Variants of a minibinder against the ascorbate-specific PTS EIIA component

The target is the ascorbate-specific PTS system EIIA component from Lactobacillaceae.

Target sequence: MLLDLLNKQTVQVSEGTGLDWKQAIELAAEPLINNKTIEDGYIKEMLNVVESEGPYINIGPQIALAHSRPAGNVHEIGLSILKTNHSISLVNDEHPINLWFVLAAVDNNSHLAVIKELMELLTDESAVTAMLNATSEVDILEVIAHEQELQK

Starting binder sequence: GIRELEREIRRLEKELKKRFKDIVDDMEESAAAGPGHFDLHKDFRLFRVFFKRLAVLQKKQRELRRLRAQ

This is the structural model for those sequences.
């Protein structure tokens, strides 16, 4: 499931130096713009919700899951990952992030399936640690592939 | 001690198993209700609580491993 959405184009490893949290979300979402999964308006909605409601997308230590309600600006289900070597403060210093997920979904069933697999991945401490220590997009993809084998 | 920590870990494991099931059940119910019943923001609050409690469990699991290694 996750590996149907994630590949070398939708997974990125970056230094993250000099980026603020808005730029990190924009960079993380860029592959979904490039493959026509989402429009720019979806990114603006994700940023607006964080600005108005605070850093609610910080779901665990160093991890953010950015998403918004689809409003005609999402064309298919999509998932992307940005791992930043440099920790970036989401809104304020209490929310340091290194692992940025962007989720876009058009229907309830495919959204549910992706969320279930993300929750299983993110509850595995060794998988999360391996992704946080990854030096390449291939490293991250290998962690996810291994996790999906363990779930079988 | 170790036994108290083990009991706390088992309680958290049971709690998190139930929270995970409740989240999945809620999302399945929303999916069955039809188009337009999707609300990521509401479900996201449930995810935050789940992962916050998971972090507590994982911290205690690391402490247990440390104590057993002594």
């Amino acid at each position: 499931m996750l590996l149907d959405l994630l590949n070398k184009q939708t997974v990125q490893v970056s230094e993250g130096t000099g980026l603020d949290w808005k730029q990190a979300i924009e960079l993380a979402a860029e592959p979904l713009i490039n493959n026509k999964t989402i429009e720019d308006g979806y990114i603006k909605e994700m940023l607006n919700v964080v600005e108005s409601e605070g850093p609610y997308i910080n779901i665990g230590p160093q991890i953010a899951l950015a998403h918004s309600r689809p409003a005609g600006n999402v064309h298919e289900i999509g998932l992307s990952i940005l791992k930043t070597n440099h920790s970036i403060s989401l809104v304020n210093d209490e929310h340091p992030i290194n692992l940025w997920f962007v989720l876009a979904a058009v229907d309830n069933n495919s959204h549910l399936a992706v969320i279930k697999e993300l929750m299983e991945l993110l509850t595995d401490e060794s998988a999360v640690t391996a992704m946080l220590n990854a030096t390449s997009e291939v490293d991250i993809l290998e962690v996810i592939a291994h996790e999906q084998e363990l779930q079988k | 001690g170790i036994r108290e920590l083990e009991r706390e870990i088992r309680r958290l494991e049971k709690e998190l198993k139930k929270r995970f099931k409740d989240i999945v059940d809620d999302m399945e119910e929303s999916a069955a209700a039809g188009p337009g019943h999707f609300d990521l923001h509401k479900d996201f609050r449930l995810f935050r609580v789940f992962f916050k409690r998971l972090a507590v469990l994982q911290k205690k699991q690391r402490e247990l491993r440390r104590l057993r290694a002594q």

All structures and binding effects here are model predictions, and experiments might show something different.

The first mutant, F44M, leaves predicted binding about unchanged. Phe44, in the binder's second helix, lies against target Tyr56, Ile57, Ile59, Leu65 and His67. Methionine keeps all but Leu65, suggesting that a flexible nonpolar chain can stand in for the ring. The starting design is kept.

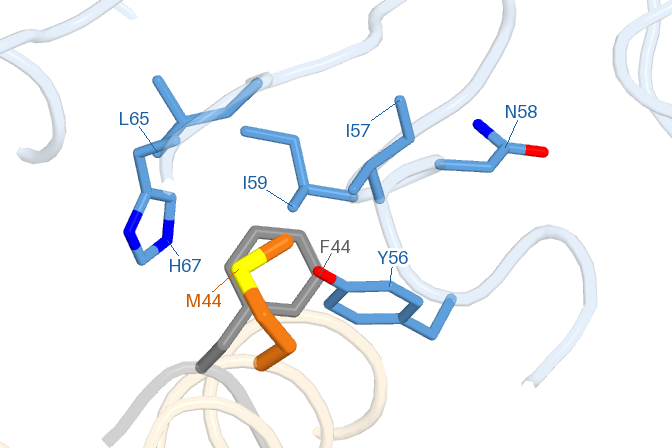
F44M near target Tyr56, Ile59, Leu65 and His67, with the old side chain gray, the new one orange and target residues blue. Here and below, any dashes link polar atoms that lie close in one sampled model; a bond that most other predictions lack is treated as absent in the text.

With A31L+F38Y+F50Q, predicted affinity decreases sharply. Originally, binder Ala31 in the first helix touches target Asn108, Phe38 in the loop meets target Asn108 and His111, and Phe50 in the second helix covers target Met119 and Thr123. The model cannot place the mutant reliably, and no single change can be blamed.

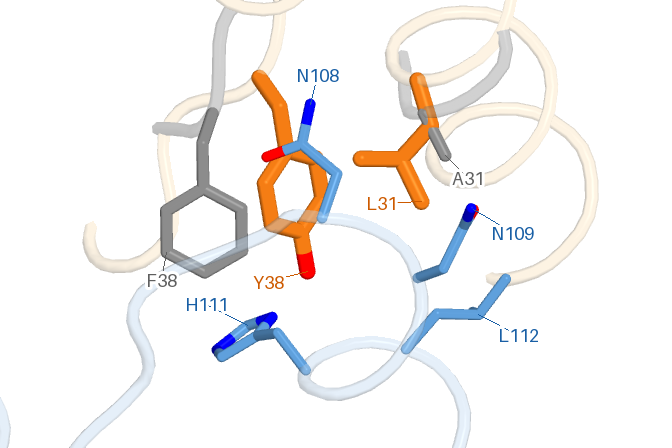
F38Y and A31L laid onto the earlier design's pose, near target Asn108, His111 and Leu112.

L54F is predicted to be damaging. Leucine and phenylalanine at this second-helix position both touch target Thr123, which binder Phe51 now reaches too. The contacts do not explain the loss.

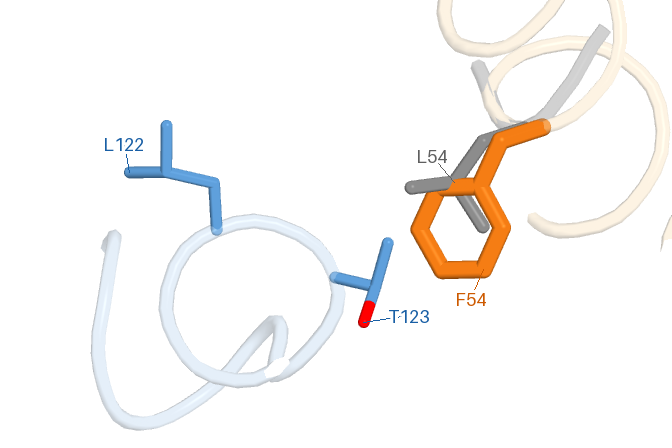
L54F beside target Leu122 and Thr123.

F51W makes the design less likely to bind, by the model. Phe51, in the binder's second helix, sits among target Ile59, Met119 and Leu122. Tryptophan keeps these, adds target Gly60 and Pro61, and hydrogen bonds to the Ile59 backbone, but binder Arg48 loses target Tyr56. The larger ring may disturb the neighboring fit despite its added contacts.

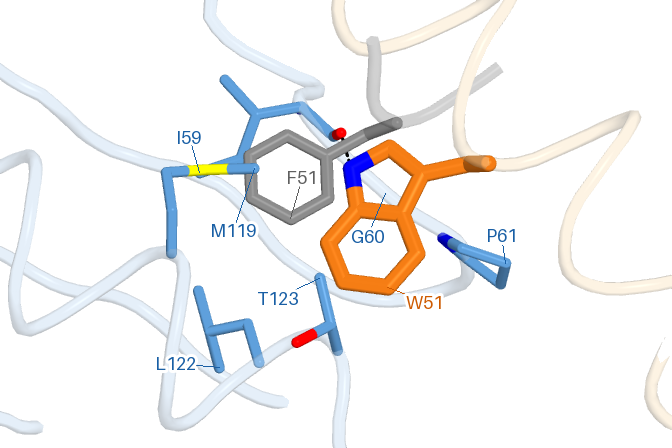
F51W among target Ile59, Gly60, Pro61, Met119 and Leu122.

L40Y is predicted to be tolerated. Early in the second helix, binder Leu40 touches target His67 and Ser68. Tyrosine keeps His67 and trades Ser68 for Arg69, apparently an even exchange along this target loop. The start remains the best design so far.

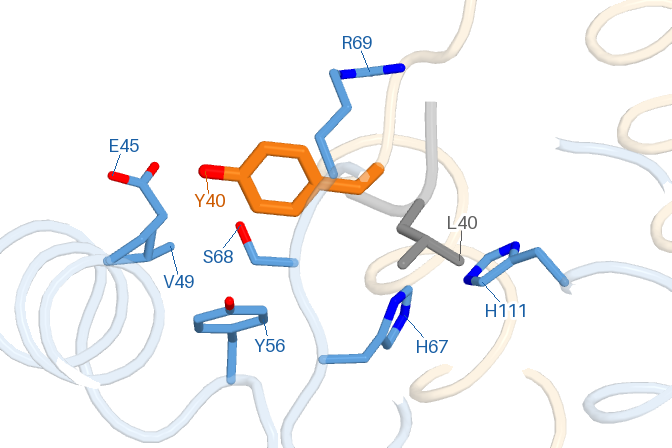
L40Y near target His67, Ser68 and Arg69.

For V24I+H41F+R68K, predicted binding is improved. Binder Ile24, in the first helix, rests against target Lys116 as valine does. In the second helix, replacing His41 with phenylalanine exchanges a hydrogen bond to target Glu53 for contact with target Val49 and Tyr56, suitable partners for a nonpolar ring. Binder position 68 has no lasting target contact either way. This mutant alone cannot apportion the credit, and all three changes are carried forward.

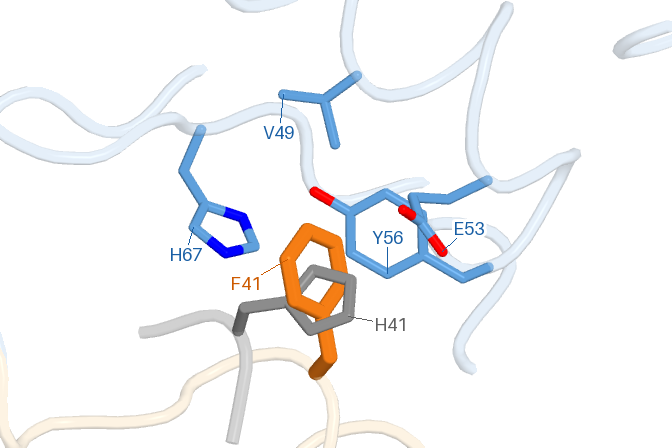
H41F among target Val49, Glu53, Tyr56 and His67.

F38I+F44E+L54A is predicted to be severely damaging, and no dependable complex emerges. It alters binder Phe38, here touching target Asn108 and hydrogen bonding through its backbone to target Arg69, and shortens binder Leu54 beside target Thr123. It also puts a charge where binder Phe44 meets target Ile57, Ile59 and Leu65, a plausible cost that is not tested alone.

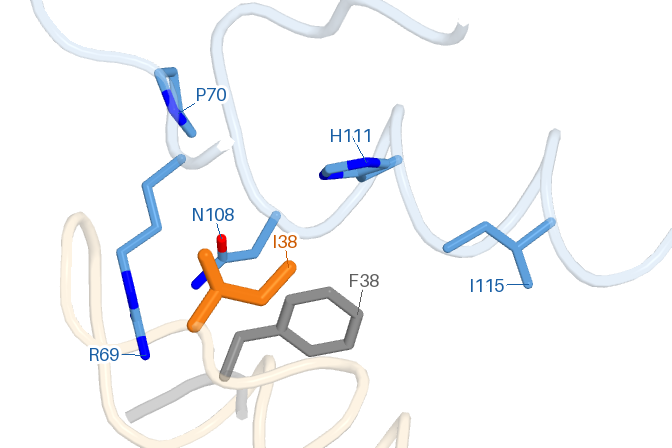
F38I laid onto the earlier design's pose, near target Arg69, Asn108 and His111.

With L46K, predicted affinity increases. Neither residue at this second-helix position steadily touches the target, but binder Leu40 gains target Leu103, and binder Arg48 hydrogen bonds to the backbone of target Tyr56. The benefit is presumably indirect, perhaps a small shift in how the helix sits. Lys46 joins the best design so far.

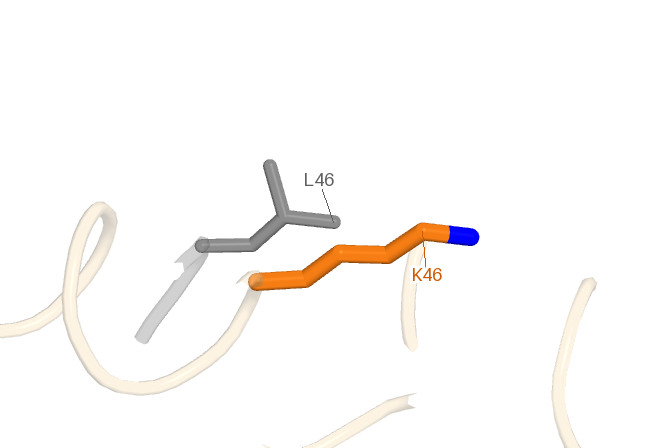
L46K, with no target residue close enough to draw.

F41S+F44D+F51H is far less likely to bind, by the model, and the binder sits differently. Ser41 only grazes target Glu53 and Tyr56, while Asp44 has none of the steady contacts of Phe44. Binder His51 leaves the target patch around Met119 for Pro55 and Tyr56, hydrogen bonding to the Pro55 backbone. Together, these polar side chains seem poorly suited to the largely nonpolar surface the phenylalanines cover.

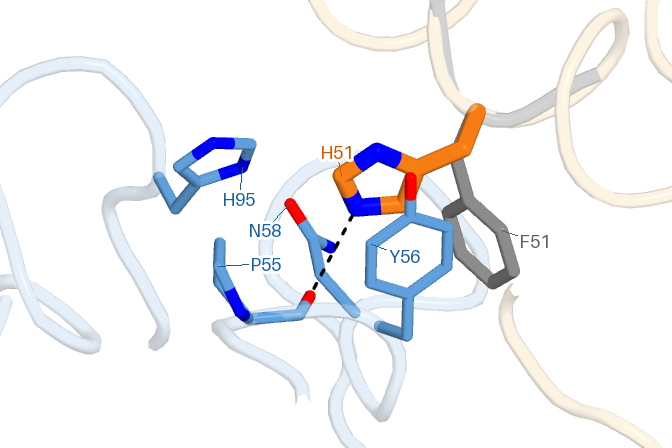
F51H near target Pro55 and Tyr56, with the old binder laid onto the new pose.

For F38L+D39E+F51Y, predicted binding is greatly reduced. In the best design so far, binder Phe38 touches target His111, Leu112 and Ile115, and its backbone hydrogen bonds to target Asp107; leucine keeps only His111. Next in the binder loop, Glu39 loses the salt bridge that Asp39 makes with target Arg69, despite having the same charge. Binder Tyr51 keeps target Leu122 but exchanges Ile59, Met119 and Thr123 for Gly60 and Pro61. A new salt bridge from binder Glu28 to target Lys116 apparently cannot compensate.

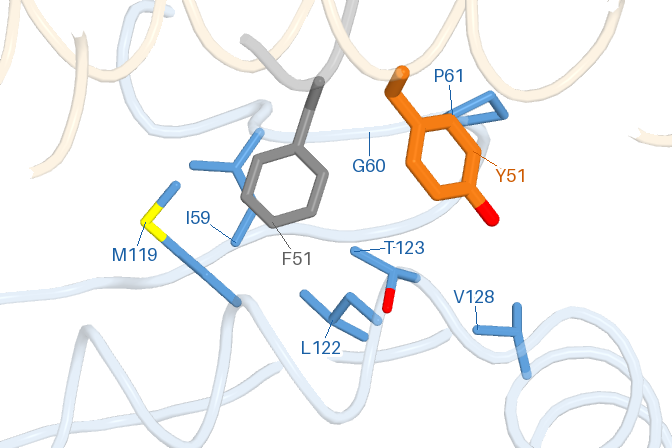
F51Y among target Ile59, Gly60, Pro61, Met119 and Leu122.

F38W+L40A+F51L brings a large decrease in predicted affinity, leaving the binder's placement uncertain. It enlarges the loop ring while shrinking binder Leu40, which touches target His67, Leu103 and Ile115, and binder Phe51. Crowding and lost nonpolar contact are both possible causes.

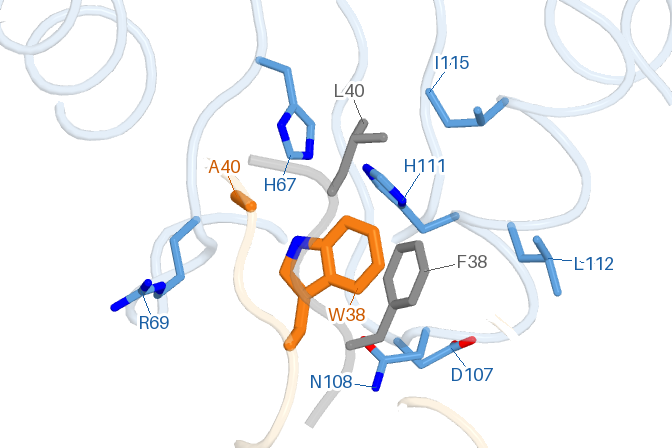
F38W and L40A near target His67, His111, Leu112 and Ile115.

With F41H+F44L+V49G, predicted binding is essentially unchanged. Binder His41 gives up target Val49 and Arg69 but keeps Tyr56 and hydrogen bonds to Glu53 and His67. Binder Leu44 keeps target Leu65 and His67 and adds Met119, while losing Tyr56, Ile57 and Ile59. In the binder's second helix, position 49 stays clear of steady contact, and Arg45 gains a salt bridge to target Glu53. Polar bonds may offset the lost packing. These changes are not kept.

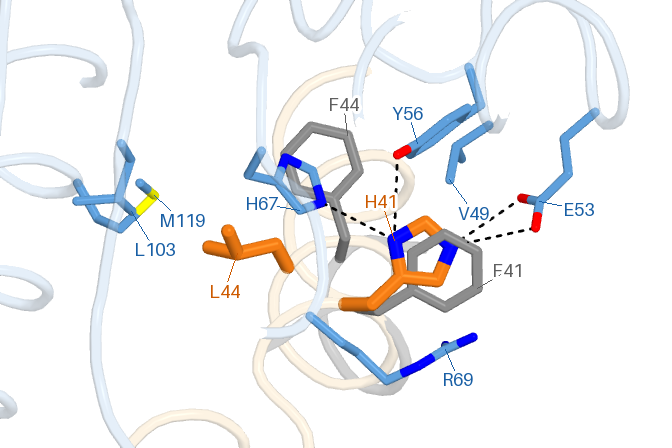
F44L and F41H near target Glu53, Tyr56, His67 and Met119.

F38I+F51I+R65M is much less likely to bind, by the model, which finds no trustworthy arrangement for it. Arg65, late in the binder's second helix, only brushes target Glu125 beforehand. Losing the well-packed rings at binder positions 38 and 51 is therefore the likelier cause, though unproven.

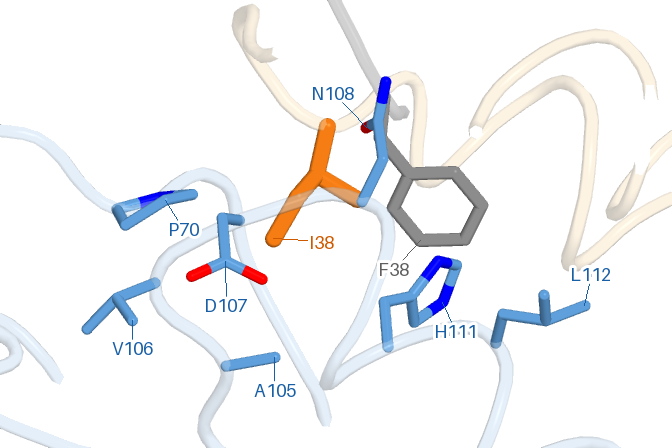
F38I near target Asp107, Asn108, His111 and Leu112.

I24V, which restores the starting residue, reduces predicted binding. Both side chains touch target Lys116, so the contacts offer little explanation, though isoleucine's extra carbon may cover the lysine's nonpolar stem better. The result supports a contribution from Ile24 in V24I+H41F+R68K.

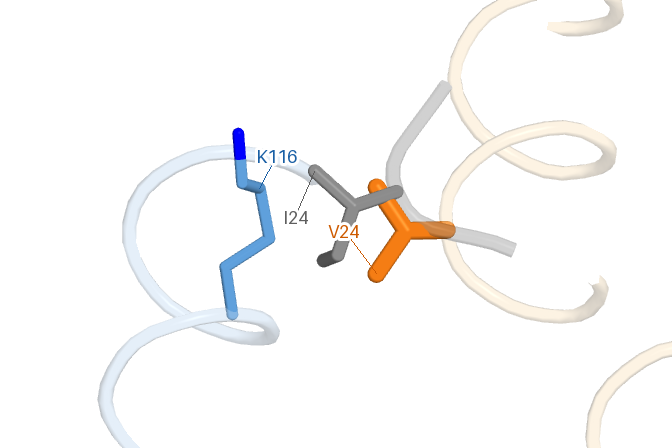
I24V beside target Lys116.

F44M, now made in the best design so far, is again predicted to be tolerated. This time methionine keeps only target His67 and adds Met119. Nonpolar character may matter more here than the exact partners. Binder Phe44 stays.

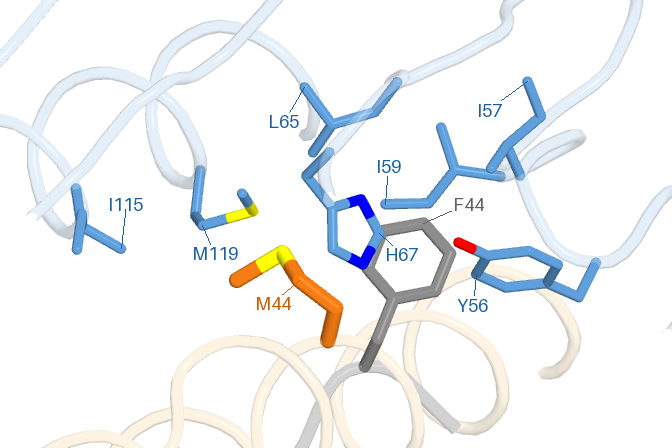
F44M near target Tyr56, Leu65, His67 and Met119.

For F20D+M27F+R62Q, predicted affinity decreases steeply, and the model gives no reliable complex. In the binder's first helix, Phe20 normally meets target Met119 and Glu120, and Met27 meets target Leu112 and Ile115. In its second, Arg62 forms a salt bridge with target Glu125. Aspartate could repel Glu120, the new ring could crowd its site, and glutamine lacks arginine's charge, but these effects cannot be separated.

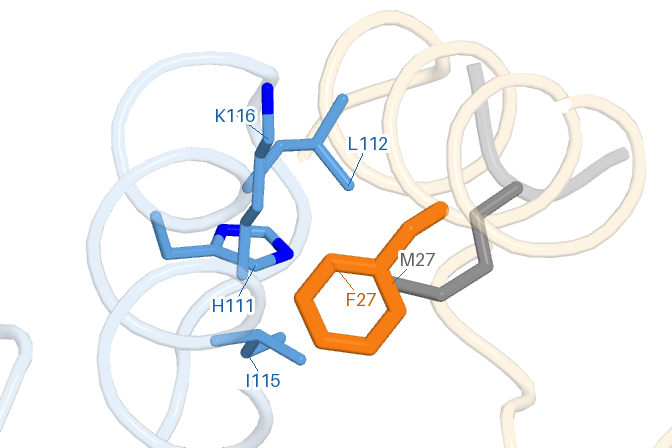
M27F laid onto the earlier design's pose, near target Leu112 and Ile115.

M27I is predicted to be damaging. Isoleucine still touches target Leu112 and Ile115, and the first helix gains contacts, but binder Leu40 loses target Leu103 and binder Phe51 loses target Thr123. Unbranched, flexible methionine may let both helices settle better.

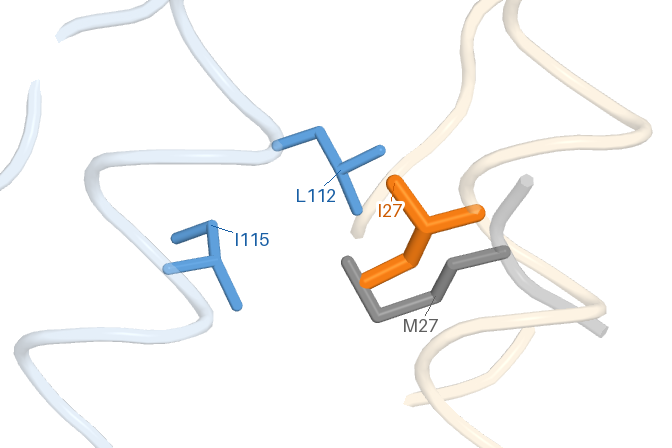
M27I beside target Leu112 and Ile115.

D43V is predicted to be advantageous. Neither side chain at this second-helix position holds a target contact. Elsewhere, binder Phe20 gains target Thr123, binder Ala31 gains target Leu112, binder Phe44 trades target Tyr56 for Leu103, and binder Leu40 releases target Leu103 and Ile115. Removing a charge beside these nonpolar residues may help them repack. Val43 is carried forward.

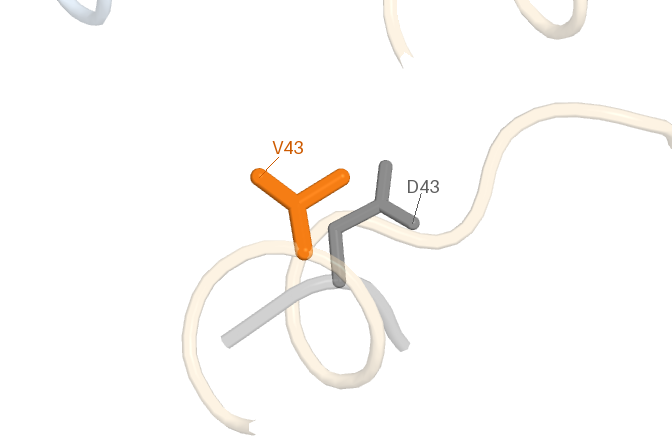
D43V, with no target residue near enough to show.

When L54F is made in this background, predicted binding is again reduced. Either residue touches target Thr123, so the contacts leave the cause open, although the ring may be too bulky here. Binder Leu54 stays.

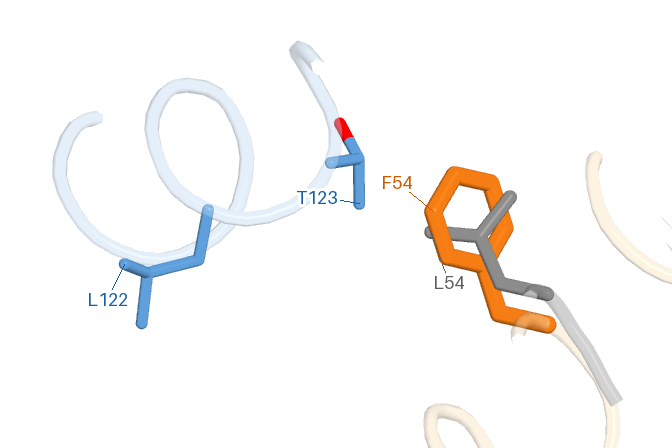
L54F next to target Leu122 and Thr123.

The best design overall carries V24I+H41F+D43V+L46K+R68K, and its predicted binding is greatly improved over the start, with a confidently modelled interface.

Final binder sequence: GIRELEREIRRLEKELKKRFKDIIDDMEESAAAGPGHFDLFKVFRKFRVFFKRLAVLQKKQRELRRLKAQ

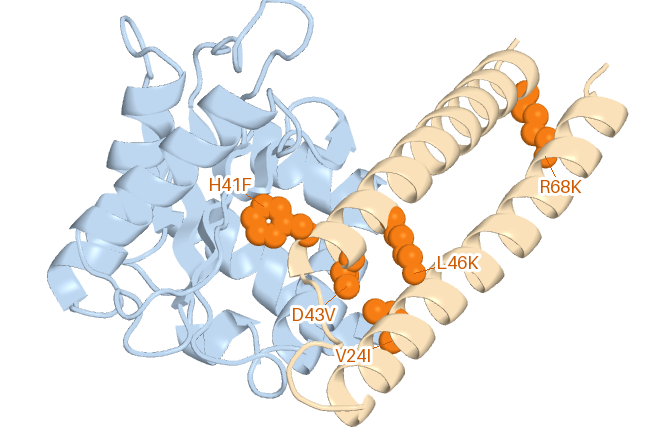
The whole final complex, with the target pale blue, the binder pale orange and side chains that differ from the start as orange spheres.

The predictions favor a mostly nonpolar binder face. On the first helix, Phe20 covers target Met119, Ile24 outperforms valine against target Lys116, and Met27 outperforms isoleucine against target Leu112 and Ile115. On the second, Phe51 suits the target patch of Ile59, Met119 and Leu122 better than tryptophan, and Leu54 suits target Thr123 better than phenylalanine. Binder Phe38 appears worth keeping beside target Asn108 and Leu112, although it is only ever replaced alongside other changes.

Around target His67 the predictions allow more freedom: binder position 44 accepts phenylalanine or methionine, position 40 accepts leucine or tyrosine, and His41 with Leu44 is tolerated in combination. Away from direct contact, they favor binder Val43 and Lys46. The modelled interface is edged by salt bridges from binder Asp39 and Arg62 to target Arg69 and Glu125, and by hydrogen bonds from binder Arg48 and Gln58 to the target backbone at Tyr56 and Thr123, respectively. The predictions argue against extra bulk at binder positions 51 and 54, and strongly against making several contacting nonpolar residues smaller or polar at once.